Designing a nanobody against a DUF7768 domain-containing protein

The target is a DUF7768 domain-containing protein from Eubacteriales, possibly just one domain of it. The site is a mostly helical surface with a neighbouring strand, and it mixes hydrophobic and charged side chains. The binder is a 124-residue nanobody. Every structure and binding outcome here is computed, and nothing has been measured.

Target sequence: MLIYVAHPYNNEEKNKREVEEIIKTLVTNNPEHTFLSPIHTFGFMYDFVENYAQGINMCFNLLSICDRLILCGDWENSKGCKLEKGFAELRGIPTSIYDGGGIIN

Starting nanobody: QVQLVESGGGLVQAGGSLKVSCAASGRLSDDTNLAWFRQAPGKEREFVSGILPDGFPVYADSVKGRFTISRDNTKNTVSLQMDSLKPEDTAVYYCAARSSSSETRSGRNNFDYWGQGTQVTVSS

This is the structural model for those sequences.
């Protein structure tokens, strides 16, 4: 499966490093799946895009081709993560919360 | 309990415009997802448009650029402005709501509430 890994960003390096450790864990435990980080894909454009809608629409285009969404970190307090979650719910993309080790079926 | 009631359906010529509205009979929380689905005869129900709790719109590719969703929390309504209508847009349009999303559960993407639908017919 292709799996979208959502995490708060706010252009903070610590968030980027947290996602890296989470994906290393996920890959170790689920070698048959592919994990995708929008932070690592589009994060360098955080200050470049002219408005928030442009940036989040690029993430939605990416999420739309994924088989699953995983919510990580303090996602409940992140506007971006909540929008990604809402998009997945509307489009019928299965969603789960990262629990620290997760075997994905 | 929440009841959803659609209105504004009707007959329109191709290229025309129509607005459908959905009124909720109870209070929806500010974090409720609202959506429009449609079902044509002999077809499965399909997603048309949704609006996220903060007002961010989502559209199916087939209606993007032609349809505009809006939400009025003071009137407890969601509306879908449908422009440049085509005969293939003919369907029963359903309003749906998913209650609070703070308790995300694995594999659960169901809508909790559905309206009875409103017929939209686009003649060629």
């Amino acid at each position: 499966m292709l799996i979208y890994v959502a995490h708060p960003y706010n252009n903070e390096e610590k968030n980027k490093r947290e996602v890296e450790e989470i994906i290393k864990t996920l890959v170790t435990n689920n070698p048959e799946h592919t994990f995708l980080s929008p932070i690592h894909t589009f994060g360098f454009m955080y200050d470049f895009v002219e408005n928030y809608a442009q940036g989040i629409n690029m993430c939605f285009n990416l999420l739309s081709i994924c088989d699953r969404l995983i919510l990580c970190g303090d996602w409940e307090n992140s506007k971006g993560c909540k929008l990604e979650k809402g998009f997945a719910e509307l489009r019928g993309i299965p969603t789960s919360i990262y629990d620290g080790g997760g075997i994905i079926n | 309990q929440v009841q959803l009631v659609e209105s504004g359906g009707g007959l329109v010529q191709a290229g025309g415009s129509l607005k459908v509205s959905c009124a909720a009979s109870g209070r929806l929380s500010d974090d409720t997802n609202l959506a429009w689905f449609r079902q044509a005869p002999g077809k499965e129900r399909e997603f048309v448009s949704g609006i996220l709790p903060d007002g961010f719109p989502v559209y199916a590719d087939s209606v993007k650029g032609r349809f505009t969703i809006s939400r009025d929390n003071t009137k407890n309504t969601v509306s879908l402005q449908m422009d440049s209508l085509k005969p293939e847009d003919t369907a029963v349009y359903y309003c749906a709501a998913r209650s609070s999303s703070s308790e995300t559960r694995s594999g659960r993407n169901n809508f909790d509430y559905w309206g009875q639908g409103t017929q939209v017919t686009v003649s060629s």

In the starting model, the nanobody's CDR2 lays L52, F56 and V58 against the target's helices, while its F47 and F111 touch target L90. Binder N33 and R98 make polar contacts with target E89, and CDR3 reaches along to target T95. Each variant is built on and compared with the best design so far, which I call the reference.

S106I replaces a CDR3 serine that has no consistent contact with the target. The variant's predicted affinity is lower than that of the reference. The model cannot place it reliably, so there are no new contacts to explain the drop.

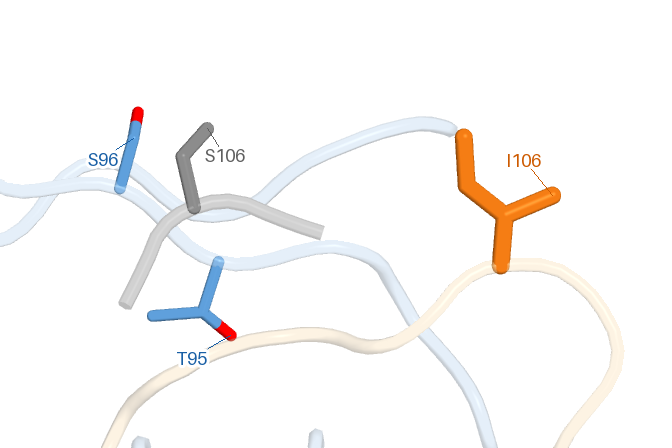
S106I overlaid on the reference pose near target T95 and S96, with the old side chain gray, the new one orange and target residues blue. These views use one predicted model apiece and draw its polar contacts as dashes; the text counts only contacts that most of the models share.

T104A shortens a CDR3 threonine that rests against target T95. In the prediction, this seems to leave affinity intact. The variant's pose is uncertain, but the tie suggests that threonine's hydroxyl and methyl add little here. A tie leaves the reference unchanged.

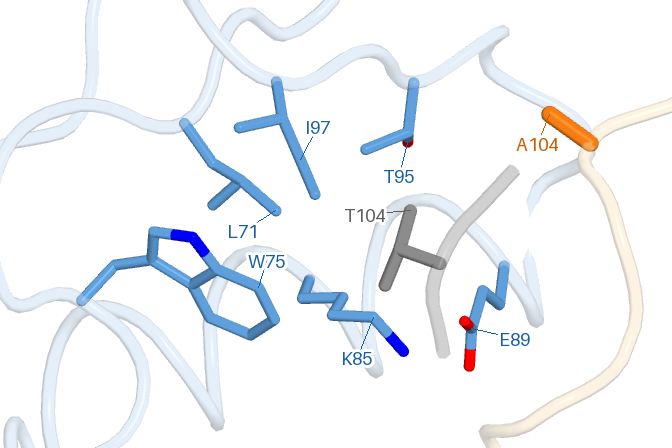
T104A overlaid on the reference pose, with target residues including K85, E89, T95 and I97.

R98N removes a CDR3 arginine that lies against target E89 and forms a salt bridge with it. Relative to the reference, the result is predicted to be a roughly equivalent binder. Where the asparagine sits is unresolved. The bridge may be worth little, as often happens when water competes for both charges.

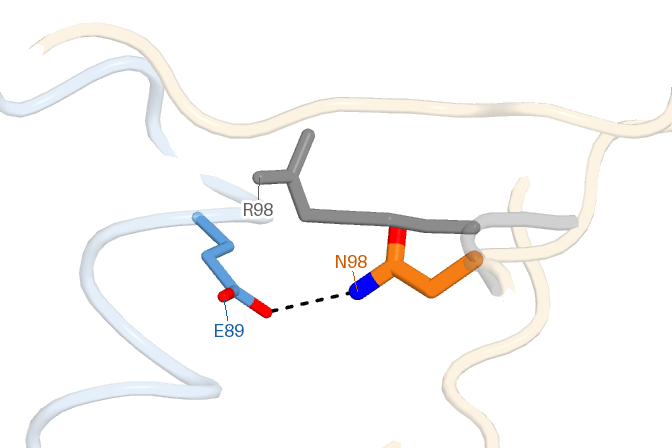
R98N beside target E89.

F56K puts lysine in place of a CDR2 phenylalanine that contacts target A53, I56, N57 and F60. The calculation suggests poorer binding. No dependable pose emerges, though a likely cost is bringing a charged group to a largely hydrophobic patch.

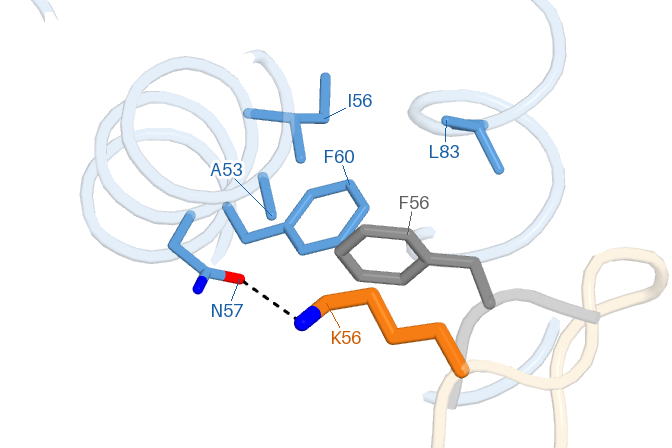
F56K with target A53, I56, N57, F60 and L83.

V58Y enlarges a CDR2 valine that sits against target F87 and L90. The variant's computed affinity falls below that of the reference. Its geometry is uncertain, but a tyrosine ring may be a poor fit for a spot occupied by a compact, nonpolar side chain.

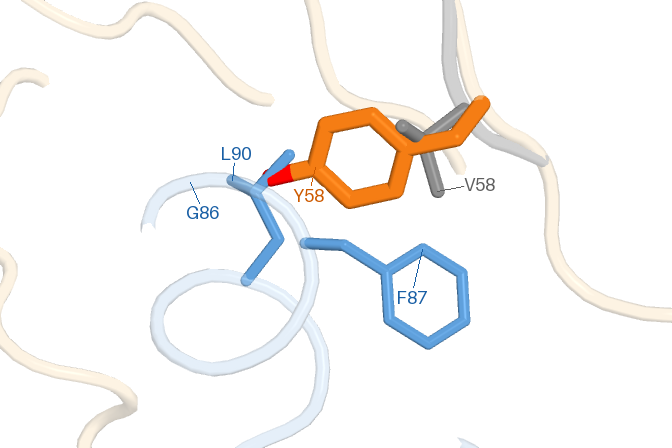
V58Y overlaid on the reference pose, with target G86, F87 and L90.

A35L+L52F changes a CDR1 alanine that grazes target L90 and a CDR2 leucine that covers target L83, G86 and L90. The pair seems to diminish predicted affinity. The new contacts cannot be read with confidence. Both edits add bulk, so crowding is plausible, but this variant cannot separate their effects.

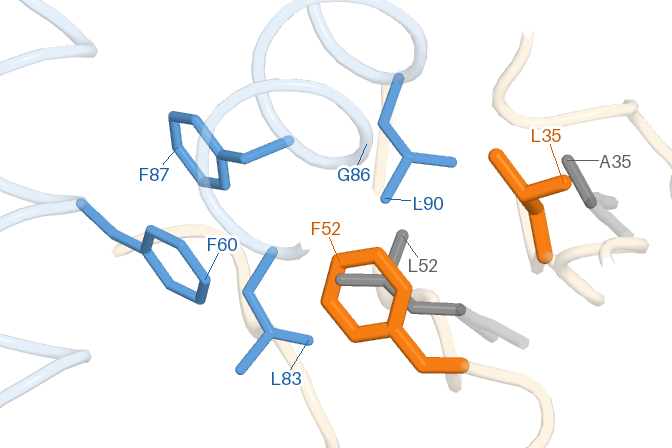
A35L+L52F with target F60, L83, G86, F87 and L90.

G50A+V58N alters two CDR2 residues, a glycine in marginal contact with target L90 and the valine against target F87 and L90. Relative to the reference, this makes a poorer predicted binder. The pose is unreliable. An amide could be unwelcome beside those hydrophobic residues, although the added methyl at position 50 could also contribute.

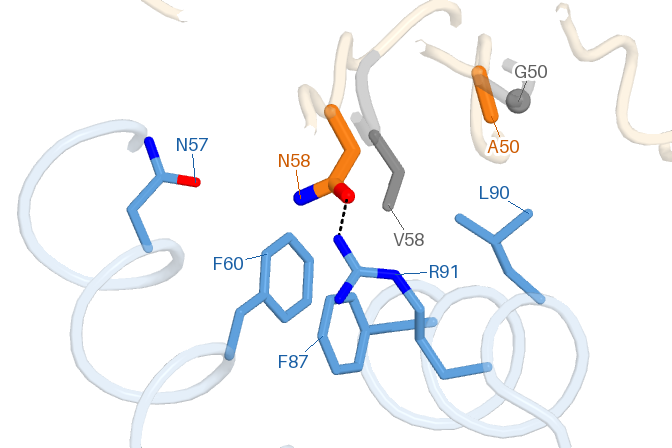
G50A+V58N with target N57, F60, F87, L90 and R91.

S102R puts a long, positive side chain where a CDR3 serine just brushes target W75. Modelling suggests essentially unchanged binding. The arginine cannot be located with confidence, but tolerance of so large a change would fit a side chain with room around it.

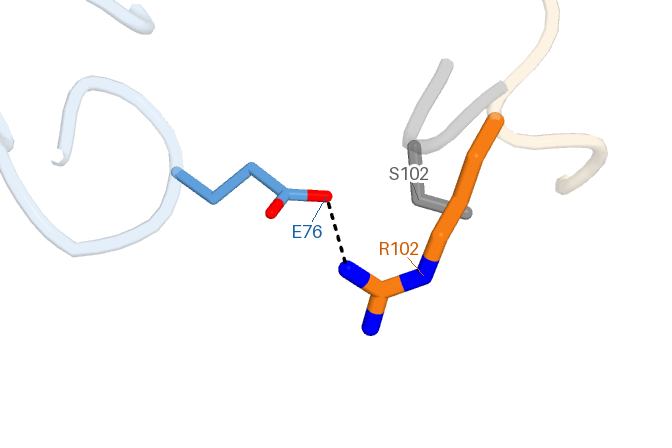
S102R near target E76.

S101N changes a CDR3 serine that has a backbone hydrogen bond with target K85. The variant's affinity is predicted to be close to that of the reference. Without a trustworthy pose, I cannot say whether that bond survives.

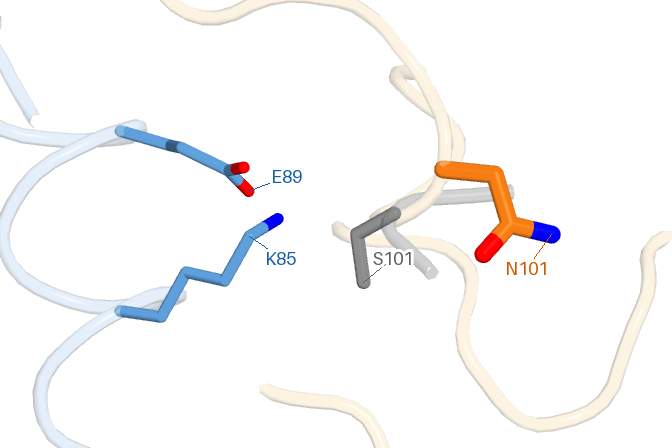
S101N with target K85 and E89.

A35L now comes alone, replacing the alanine at the edge of target L90. It seems to reduce the computed affinity, and the model settles on no clear pose. Leucine may be too large for this position. It could therefore account for the loss with A35L+L52F, which leaves the effect of L52F unknown.

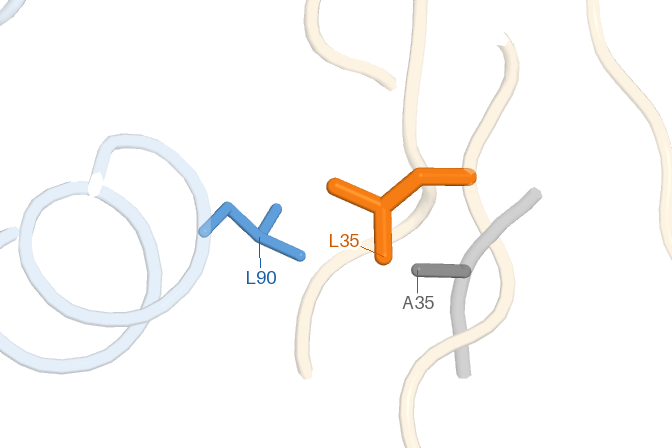
A35L beside target L90.

P53I replaces a CDR2 proline that makes no lasting contact with the target. Relative to the reference, it makes the nanobody a far better predicted binder, and this variant becomes the reference.

The new isoleucine lies against target K82 and L83. Its neighbours gain as well: binder L52 now reaches target F60 and F87, and binder D54 rests against target K79. Isoleucine suits both a leucine and the hydrocarbon stem of a lysine, so the gain probably reflects added hydrophobic burial. Removing proline's backbone constraint may also let the loop settle closer.

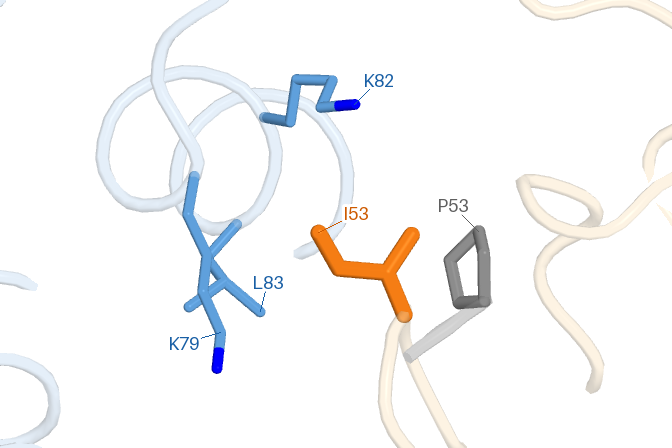
P53I with target K79, K82 and L83.

G50A+V58T, built on the P53I reference, revisits the glycine near target L90 and the valine that began against target F87 and L90. The calculation suggests poorer binding.

Binder A50 now presses on target L90, but T58 only skims target F60, F87, L90 and R91. Binder L52 also loses its packing with target F87, and binder R98 its packing with target E89. Threonine is shaped like valine with a hydroxyl for one methyl, so polarity may be the problem. However, G50A accompanies both polar substitutions at position 58, and neither loss can be assigned to a single edit.

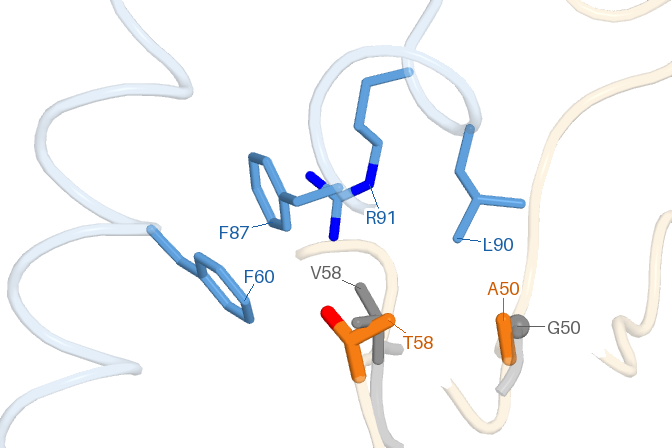
G50A+V58T with target F60, F87, L90 and R91.

D54E lengthens a CDR2 aspartate that touches target K79 and forms a salt bridge with it. The variant's expected affinity is close to that of the reference. Glutamate keeps both the contact and the bridge, presumably because the flexible lysine can meet an acid of either length. The reference retains D54.

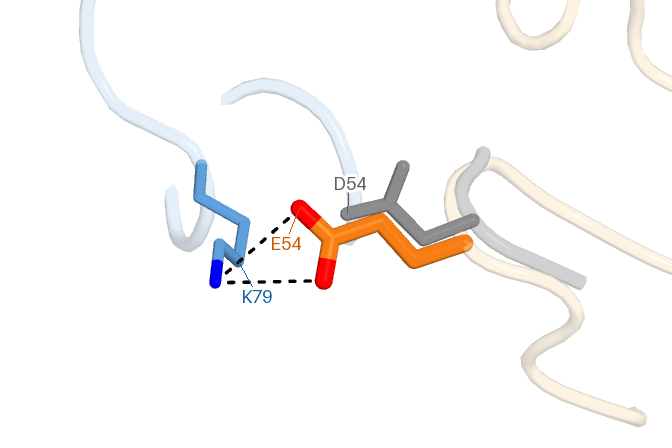
D54E beside target K79.

N33Y replaces the CDR1 asparagine that hydrogen bonds to target E89. In the prediction, it seems to diminish affinity.

The tyrosine still hydrogen bonds to target E89 and also lies against it and G86. Elsewhere, binder V58 gains contact with target R91, and binder T104 gains a hydrogen bond to target E89. These contacts do not explain the loss, and they show that a busier interface need not be a better one.

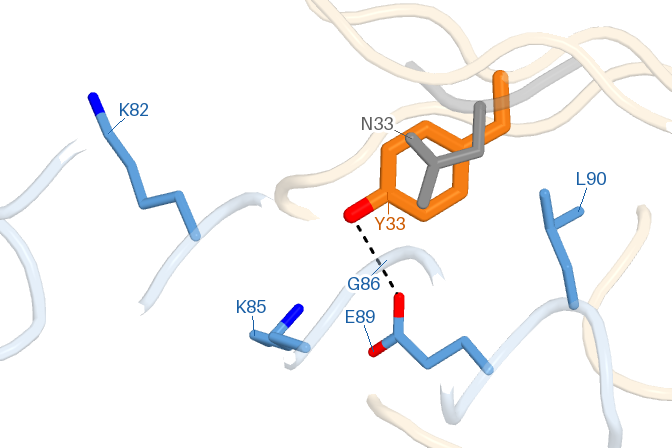
N33Y with target K82, K85, G86, E89 and L90.

L52D+R108A changes the leucine that now spans target F60, L83, G86, F87 and L90, along with a CDR3 arginine that hardly reaches target G92. Relative to the reference, the pair makes a far poorer predicted binder.

The model finds no reliable arrangement for this complex. I suspect L52D, since burying a carboxylate on a hydrophobic surface strips away its water and offers little in return. R108A is not tested separately, so its share is unknown.

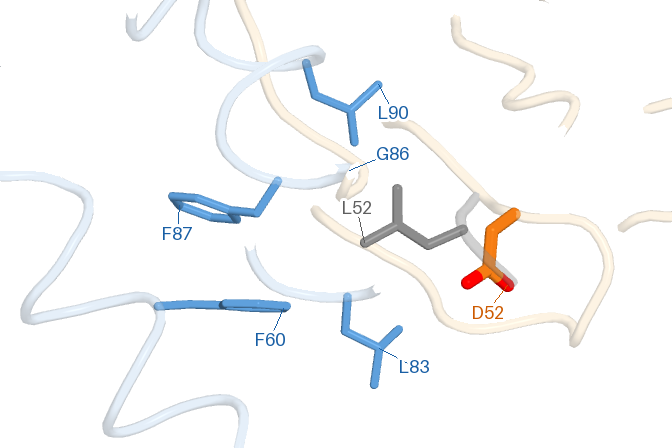
L52D overlaid on the reference pose, with target F60, L83, G86, F87 and L90.

S101T adds a methyl to the CDR3 serine that has a backbone hydrogen bond with target K85. Modelling suggests better binding, and S101T joins P53I in the reference.

The threonine makes only glancing contact with target W75, E76, K82 and K85, which does not readily explain the gain. Branching next to the backbone might favor a useful loop shape. That would fit the neutral result for asparagine, which lacks such a branch, though it was tried on an earlier reference.

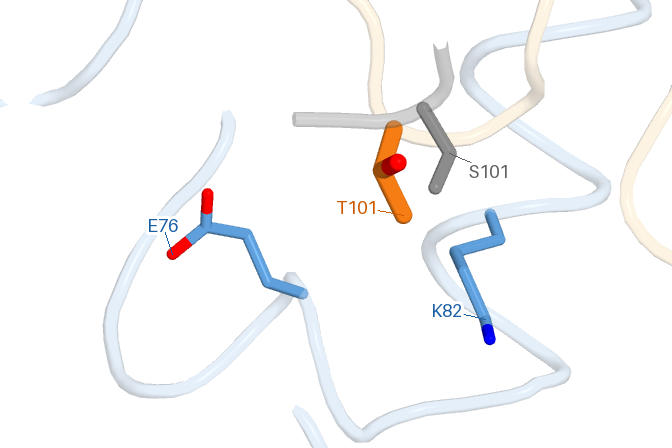
S101T with target E76 and K82, the previous binder overlaid on the new pose.

F56I+P57T edits adjacent CDR2 residues. The phenylalanine touches target A53, I56, N57, F60 and L83, while the proline has no regular target contact. The variant's predicted affinity is higher than that of the reference, and both edits are carried forward.

The binder's new I56 keeps target A53, I56, F60 and L83 but gives up the polar N57. Binder T57 makes no consistent contact either. Binder V58 gains target F60, while binder L52 loses target F87. A smaller hydrophobic side chain may fit better, or losing the proline may relax the loop, and neither edit can take the credit alone.

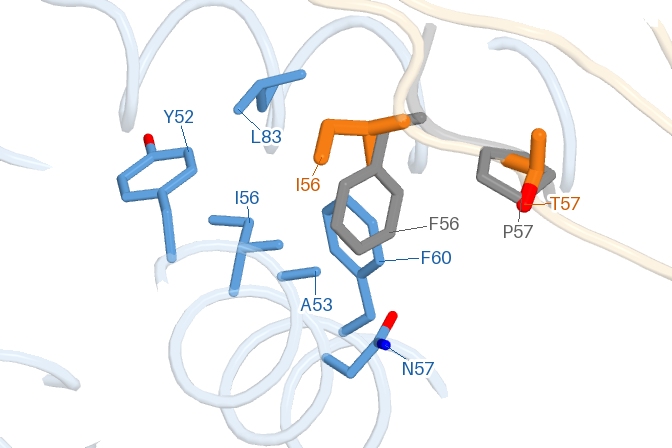
F56I+P57T with target Y52, A53, I56, N57, F60 and L83.

A35P returns to the CDR1 alanine that lightly touches target L90. It seems to diminish predicted affinity sharply.

The proline makes fuller contact with target L90, and binder L52 regains target F87. However, binder V58 loses target F60, and binder S100 loses both its contact with target K82 and its backbone hydrogen bond with target K85. Proline lacks a backbone NH and may distort the strand that normally runs through this part of a nanobody. Together with A35L, this suggests a position with little tolerance for changes in size or shape.

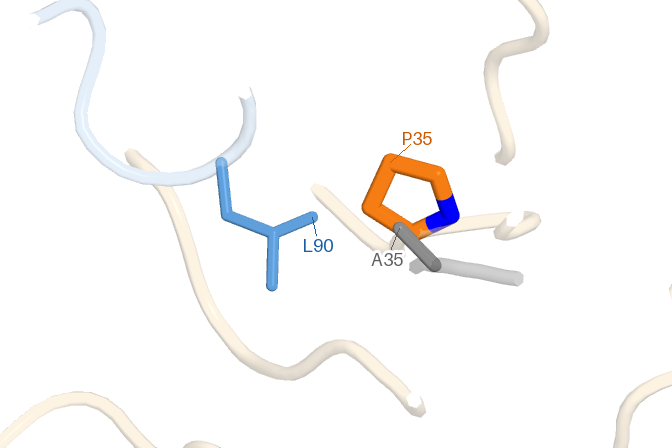
A35P beside target L90.

R98I replaces the arginine that touches and forms a salt bridge with target E89, while also sitting near the positive charge of target K85. Relative to the reference, it gives a roughly equivalent predicted binder and is not kept.

Isoleucine stays in contact with target E89 without the bridge. Binder T101 now rests against target E76 and K82, and binder S102 gains a hydrogen bond to target K85 as binder S100 loses its backbone bond there. Lost attraction and relieved repulsion may roughly cancel, which would also fit the R98N result.

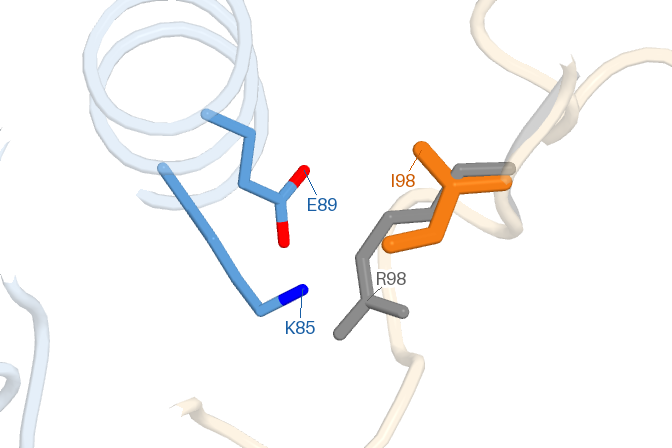
R98I with target K85 and E89.

The best design overall is P53I+F56I+P57T+S101T. It is predicted to bind far better than the start, and its interface is modelled with confidence.

Final nanobody: QVQLVESGGGLVQAGGSLKVSCAASGRLSDDTNLAWFRQAPGKEREFVSGILIDGITVYADSVKGRFTISRDNTKNTVSLQMDSLKPEDTAVYYCAARSSTSETRSGRNNFDYWGQGTQVTVSS

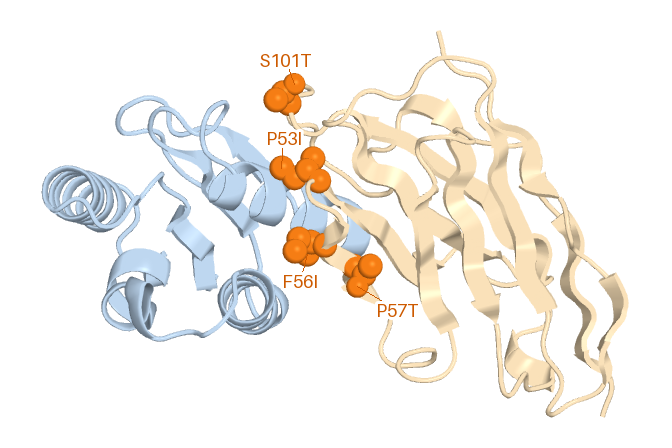
The whole final complex, with the target pale blue, the binder pale orange and the side chains changed by P53I+F56I+P57T+S101T as orange spheres.

For this target, the predictions chiefly favor a hydrophobic CDR2 spread across target F60, L83, F87 and L90. On the binder, that means leucine at 52, isoleucine at 53 and a compact valine at 58, with isoleucine at 56 favored in combination with threonine at 57. Position 53 has the strongest evidence for a gain from a single edit. Binder F47 and F111 add aromatic contacts around target L90, though neither was varied.

At the charged rim, either acid at binder position 54 can pair with target K79. CDR3 supplies backbone hydrogen bonds to target K85, and threonine is favored at binder position 101. The substitutions tried at binder positions 98, 102 and 104 are tolerated, so even the salt bridge to target E89 appears optional.

The predictions favor keeping binder A35 over leucine or proline, N33 over tyrosine and S106 over isoleucine. They disfavor lysine at 56 and tyrosine at 58 and, on the less certain evidence of paired edits, aspartate at 52 and small polar residues at 58. In short, they favor well-fitted aliphatic side chains on the hydrophobic patch, with charges kept to its edge.